# Substitutions in a minibinder against a minor tail protein

The target was a minor tail protein, or possibly one domain of it: MYGPKAFDIAGYTYKGENFTPVNLISYMVSIGELSPAARDMSVEVALDQHAGALAIDRYDESSFDSSEFPKVIFWSQIDDEDWMDR

The starting minibinder had 87 residues: SKLSEDLKEQLLDIAVEIVKRYEEEGDEDKAREVDRLFRKMAMAYLRGDDEEFERALDELIEAVEEDYEIIIEPDPNDLAYLIPKNQ

A model of the two together, with the target as the first chain:
Amino acid sequence: MYGPKAFDIAGYTYKGENFTPVNLISYMVSIGELSPAARDMSVEVALDQHAGALAIDRYDESSFDSSEFPKVIFWSQIDDEDWMDR
Amino acid sequence: SKLSEDLKEQLLDIAVEIVKRYEEEGDEDKAREVDRLFRKMAMAYLRGDDEEFERALDELIEAVEEDYEIIIEPDPNDLAYLIPKNQ
Repeated sequence: MYGPKAFDIAGYTYKGENFTPVNLISYMVSIGELSPAARDMSVEVALDQHAGALAIDRYDESSFDSSEFPKVIFWSQIDDEDWMDR
Repeated sequence: SKLSEDLKEQLLDIAVEIVKRYEEEGDEDKAREVDRLFRKMAMAYLRGDDEEFERALDELIEAVEEDYEIIIEPDPNDLAYLIPKNQ
């Protein structure tokens, strides 16, 4: 009777690619942008702390480019799910 | 917060509905503006930031008031709904 809500977070777009939450953190740790401790955090908390360190306002996605910091993909916005398997 | 969790979720669904209506009408500028506000509301809701949620909601109400009225009926009805201002 239910699935993900339109406003649930499905993933993120960053540097021209789409990521699941787990894959985003793994990628950002692998390139040294997040410490390995981020793997044990809520993805949203990890991103909030990182944005704060960069003085990026995640609530205003028009104020930054997805090459600078990840932008959220909500379930209401999914047209192509191929990236979610990778 | 004056808005219950259920009301906030209804308002988020209303914001998505408005985006879809503007997209169907071909008003991509309005659709993009409402989508931005939906995204702010959704992030605030997921973080439990009631003050940011209400600020973004106020912006949404103003942004669409030419075309839509958003009705919010808290206790006891706990209901939100959208009224188009055109036929």

The site combined hydrophobic target residues (F7, I9, V72, F74) with acidic ones (E44, D48, E61) and a loop carrying R58 and Y59. The binder's first helix lay against target K5, F7 and S76, while its second helix covered most of the remaining site. All structures and binding outcomes here were predicted from computer models rather than measured. Each trial modified the incumbent, meaning the best design so far.

## 1. D13E and D35R

Predicted binding strength for the D13E, D35R variant was higher than for the starting design. In helix 1, D13 had only grazed target A6 and F7, whereas the longer glutamate hydrogen-bonded to the A6 backbone. In helix 2, D35R gave up a hydrogen bond to target Q77. The new backbone bond may have helped, but neither substitution was tested alone. Both were carried forward.

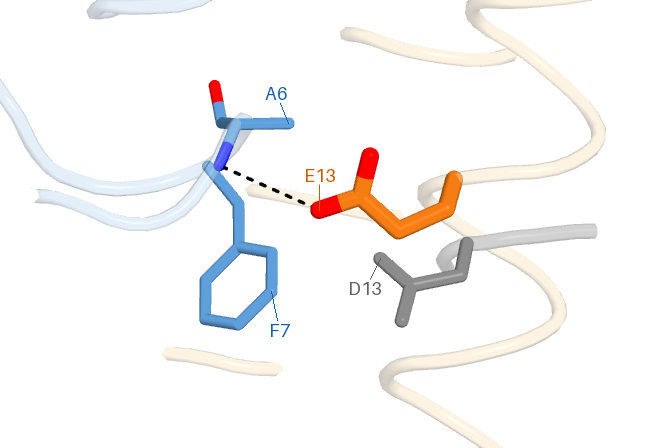
D13E beside target A6 and F7, with the old side chain gray, the new one orange and target residues blue. In every panel, a dashed line is a polar contact in that particular model; some don't hold up in repeat predictions, and the text doesn't count them.

## 2. E23A and L46G

For predicted binding, E23A with L46G was detrimental. E23A removed a negative charge near target D80, but L46G erased packing against target I9, and the binder shifted. Glycine also tends to destabilize helices, so its costs may have outweighed any relief from repulsion. The incumbent stayed.

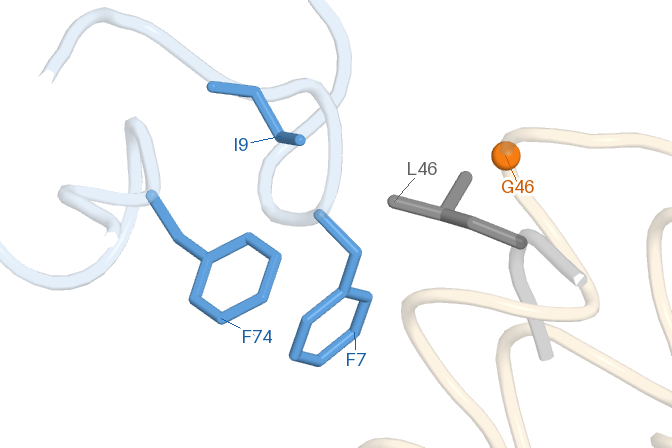
L46G with target F7, I9 and F74.

## 3. R39Y and M43A

The computed effect of R39Y and M43A was a reduction in binding, and neither was kept. In helix 2, R39 had formed a salt bridge with target E61 and hydrogen bonds to Q77 and the V72 backbone. Tyrosine instead hydrogen-bonded to target R58 and lay against Y59, V72 and F74. The smaller A43 retained target Y59 but lost R58. In the shifted pose, the new contacts apparently did not repay these losses.

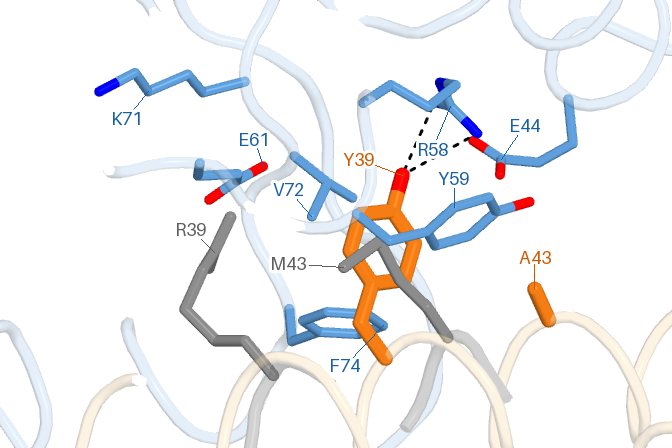
R39Y and M43A among target R58, Y59, E61, V72 and F74.

## 4. E9R, E13K, D49N and E52R

The binder bearing E9R, E13K, D49N and E52R was predicted to stick far worse than the incumbent and was discarded. The original acids had supplied a salt bridge to target K5, the A6 backbone bond and contacts with Y59. The variant could not be placed reliably, so repulsion between binder R9 and target K5 is only a plausible contributor.

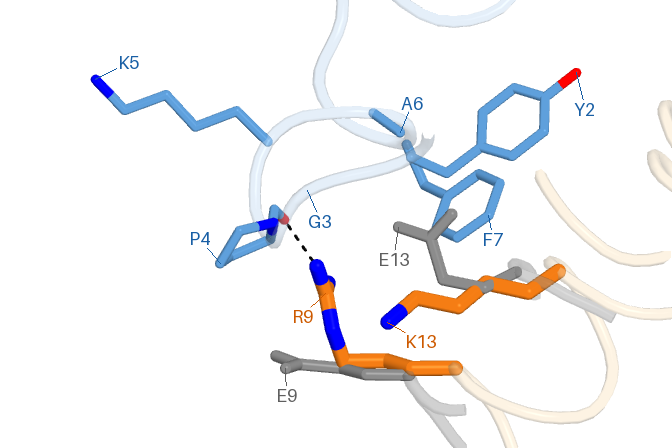
E13K and E9R near target K5, A6 and F7.

## 5. E23A, F38L, R39L and M43A

Introduced together, E23A, F38L, R39L and M43A were a setback for modelled binding. In a shifted pose, L38 kept target F74 but lost F7. L39 rested against target Y59, E61, V72 and F74, yet could not supply arginine's polar bonds. Either loss could have mattered, and the incumbent stood.

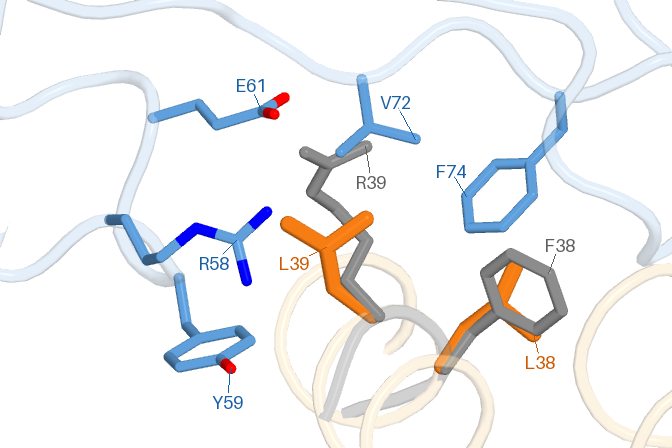
R39L and F38L with target Y59, E61, V72 and F74, the old binder overlaid on the new pose.

## 6. V16E and Y45F

Expected binding strength for the V16E, Y45F variant was lower than for the incumbent. E16 turned packing against target S76 into a hydrogen bond and also touched F7. However, the binder moved, and positions 9 and 45 lost their contacts with target F7. Partly burying a charge at position 16 may have added a cost. The pair was dropped.

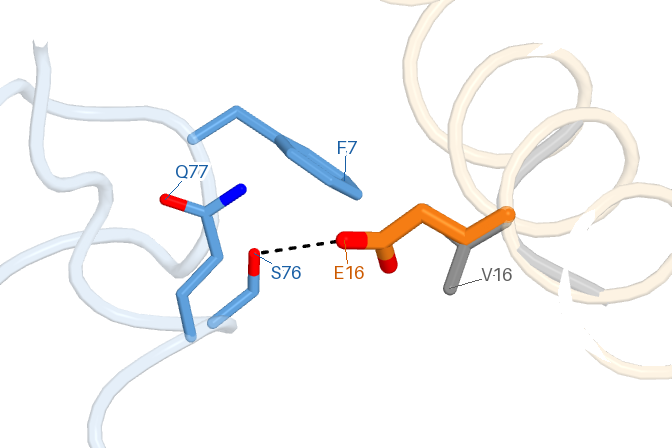
V16E near target F7, S76 and Q77, the old binder overlaid on the new pose.

## 7. K30D, F38L, R39L and A42I

For modelled binding, the set K30D, F38L, R39L and A42I was strongly detrimental and was not retained. I42 reached target F7 as well as F74, but L38 lost both rings as the binder shifted, and L39 again lacked arginine's polar bonds. Position 30 had no lasting contact in either form, making the losses at 38 and 39 likelier causes.

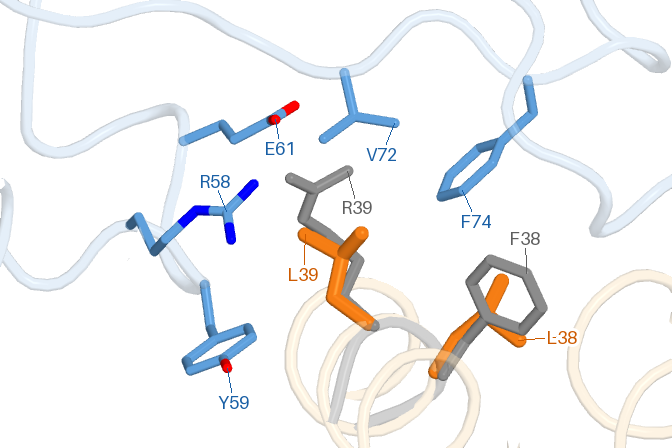
R39L and F38L against target Y59, V72 and F74, the old binder overlaid on the new pose.

## 8. R39Q and M43Y

The predicted effect of R39Q and M43Y was a large reduction in binding. Neutral Q39 touched target F74 and Q77 but lost the E61 salt bridge and the hydrogen bonds. Y43 lay against target Y59 and V72, while binder R47 lost its bridge to target D48. Poorer charge pairing may explain the result, and the incumbent remained.

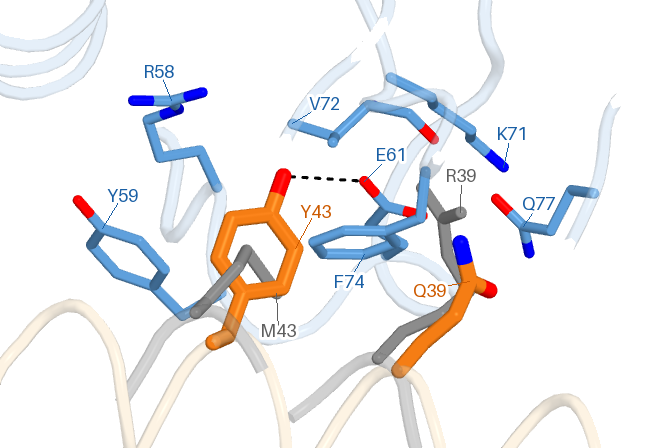
R39Q and M43Y with target Y59, E61, V72, F74 and Q77.

## 9. E23A, R39Y, A42V and M43A

The binder bearing E23A, R39Y, A42V and M43A was predicted to stick far better and became the incumbent. V42 added target I9 to the F74 contact that alanine had made, and A23 removed the like charge near target D80. Y39 hydrogen-bonded to target R58 and packed against Y59, E61, V72 and F74. As the binder repositioned, its R32 and R35 formed salt bridges with target D60 and E61, respectively.

R39Y and M43A had lost ground in trial 3, so E23A, A42V or both made the difference, perhaps through fuller packing and less repulsion.

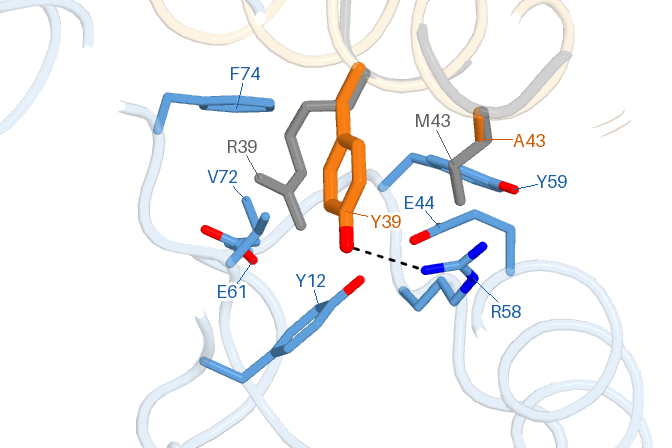
R39Y and M43A with target R58, Y59, V72 and F74, the old binder overlaid on the new pose.

## 10. F38L, Y39L, A43E and L46N

In this new background, F38L, Y39L, A43E and L46N were a major setback for predicted binding. L38 lost target F7 and I78, L39 lost the bond to target R58, and N46 lost target I9. E43 gained a salt bridge to target R58 but sat near the acidic E44 and D48, which probably offset it. None was kept.

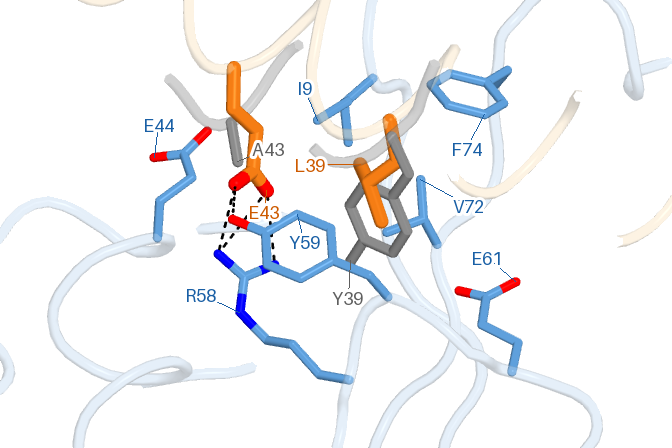
Y39L and A43E near target E44, R58, Y59 and F74.

## 11. R36K and Y39D

Computed binding strength for the R36K, Y39D variant was far lower, so the incumbent stayed. R36 had paired with target D57 and leaned on Y59 and D60. No dependable arrangement emerged to show what changed, although aspartate seems ill suited to a position between hydrophobic target residues and the acidic E61.

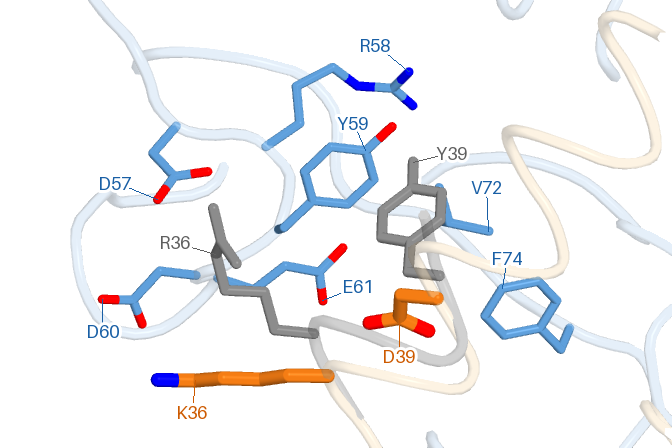
Y39D and R36K with target D57, Y59, D60, E61 and F74.

## 12. L12A and R32L

For expected binding, L12A with R32L was detrimental and was set aside. A12 still touched target F7, but L32 lost arginine's salt bridge to target D60 and its contact with S62. Binder E9 also lost its bridge to target K5, so both helices may have contributed.

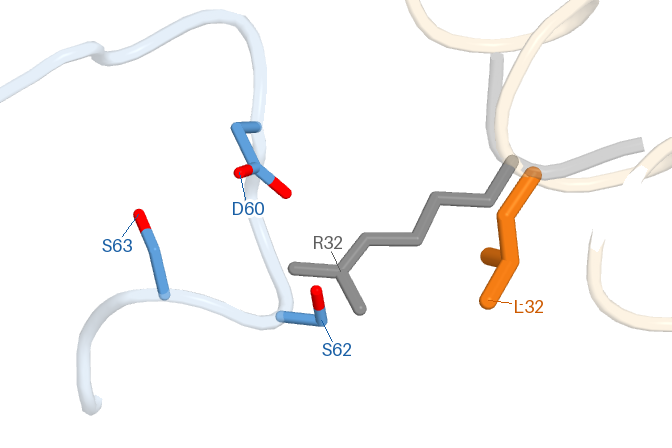
R32L beside target D60, S62 and S63.

## 13. R32K and R36L

The modelled effect of R32K and R36L was a steep reduction in binding. K32 stayed positive but lost the bridge to target D60, while L36 preserved packing but could not pair with target D57. Binder V42 and L46 also lost target I9. This acidic loop may favor arginine's reach and broad charged tip. Both arginines stayed.

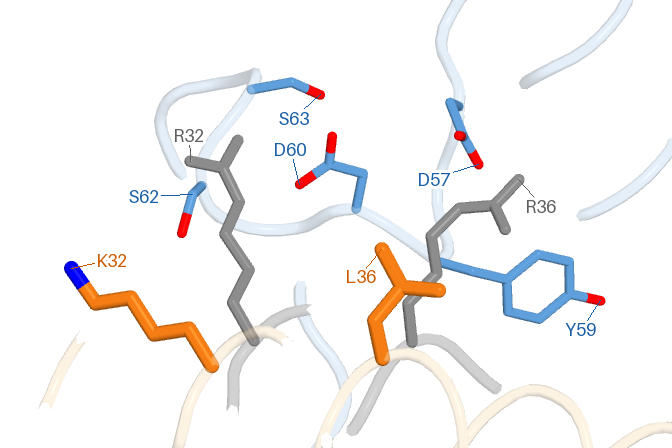
R36L and R32K with target D57, Y59, D60 and S62.

## 14. V16F, F38L, Y39L and Y45F

The binder bearing V16F, F38L, Y39L and Y45F was expected to stick far worse and was discarded. F16 gained target F7, F74 and S76 but lost I78. L38 kept only target F74, L39 lost the hydrogen bond to target R58, and F45 made no lasting contact. The added ring in helix 1 apparently could not compensate.

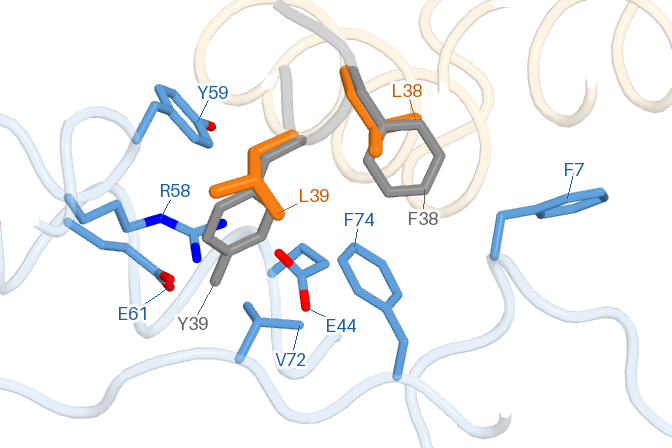
Y39L and F38L with target F7, R58, Y59 and F74.

## 15. V19I, R35D, Y39R and E65S

Introduced into the incumbent, V19I, R35D, Y39R and E65S were a large setback for computed binding. R35D broke salt bridges to target E61 and D79, a likely cost. R39 paired with target E61 but lost R58 and V72 in the shifted pose. I19 lost target I78, while position 65 remained out of contact. The set was dropped.

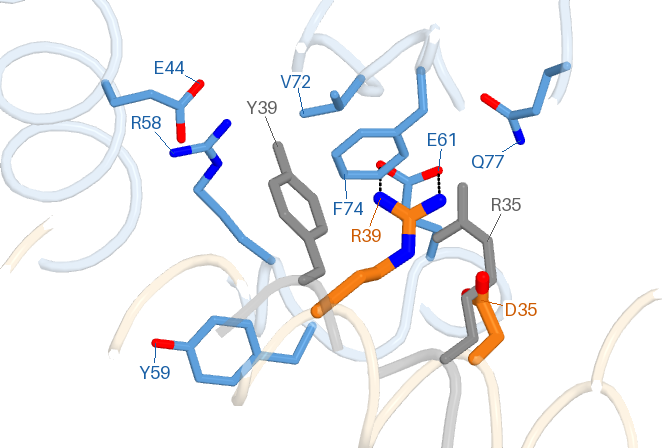
Y39R and R35D near target R58, Y59, E61 and Q77.

## 16. E9D, R32F, R35P and F38V

Predicted binding strength with E9D, R32F, R35P and F38V was far lower, leaving the incumbent in place. The model was too uncertain to assign contacts. Possible causes include removing arginines that had paired with target D60, E61 and D79, shrinking binder F38, and placing proline within helix 2.

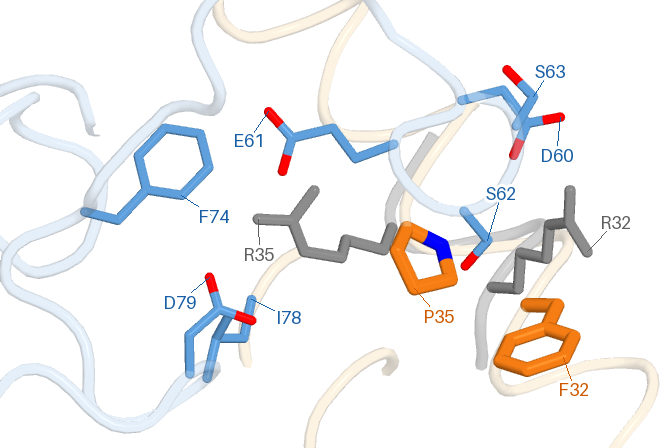
R35P and R32F near target D60, E61 and D79, the variant overlaid on the earlier design's pose.

## The resulting design

The best design came from trial 9 and carried D13E, E23A, D35R, R39Y, A42V and M43A. It had a confidently modelled interface and was predicted to bind far better than the start.

Its sequence was: SKLSEDLKEQLLEIAVEIVKRYAEEGDEDKAREVRRLFYKMVAAYLRGDDEEFERALDELIEAVEEDYEIIIEPDPNDLAYLIPKNQ

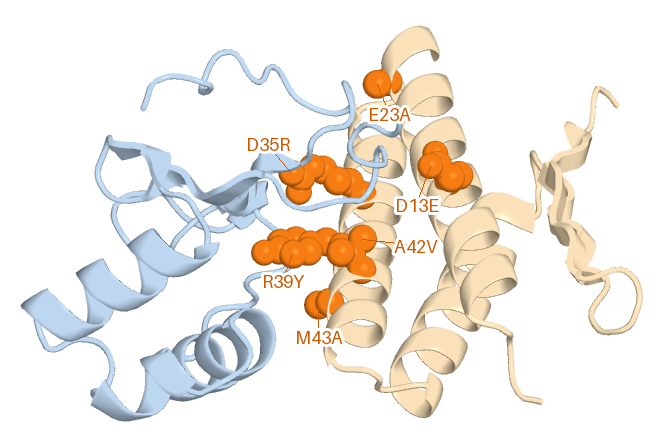
The whole final complex, with the target pale blue, the binder pale orange and side chains that differ from the start as orange spheres.

## What this target wants from a binder

The predictions favored hydrophobic coverage of target F7, I9, F74 and I78, supplied by binder F38, V42 and L46 with support from L12, V16 and V19. At binder position 39, they favored a side chain that both packed and made polar bonds: arginine initially, then tyrosine when accompanied by A23, V42 and A43.

Around this core, they favored complementary charges. Binder R32 paired with target D60, R35 with E61 and D79, R36 with D57, and R47 with D48, while binder E9 met target K5.

They disfavored variants that reversed or removed these charges, shrank binder F38, put leucine, glutamine or aspartate at 39, or introduced glycine or proline into helix 2. Because every trial combined substitutions, these preferences are inferences about groups of changes, and a pair that lowered predicted binding in one setting belonged to the best design in another.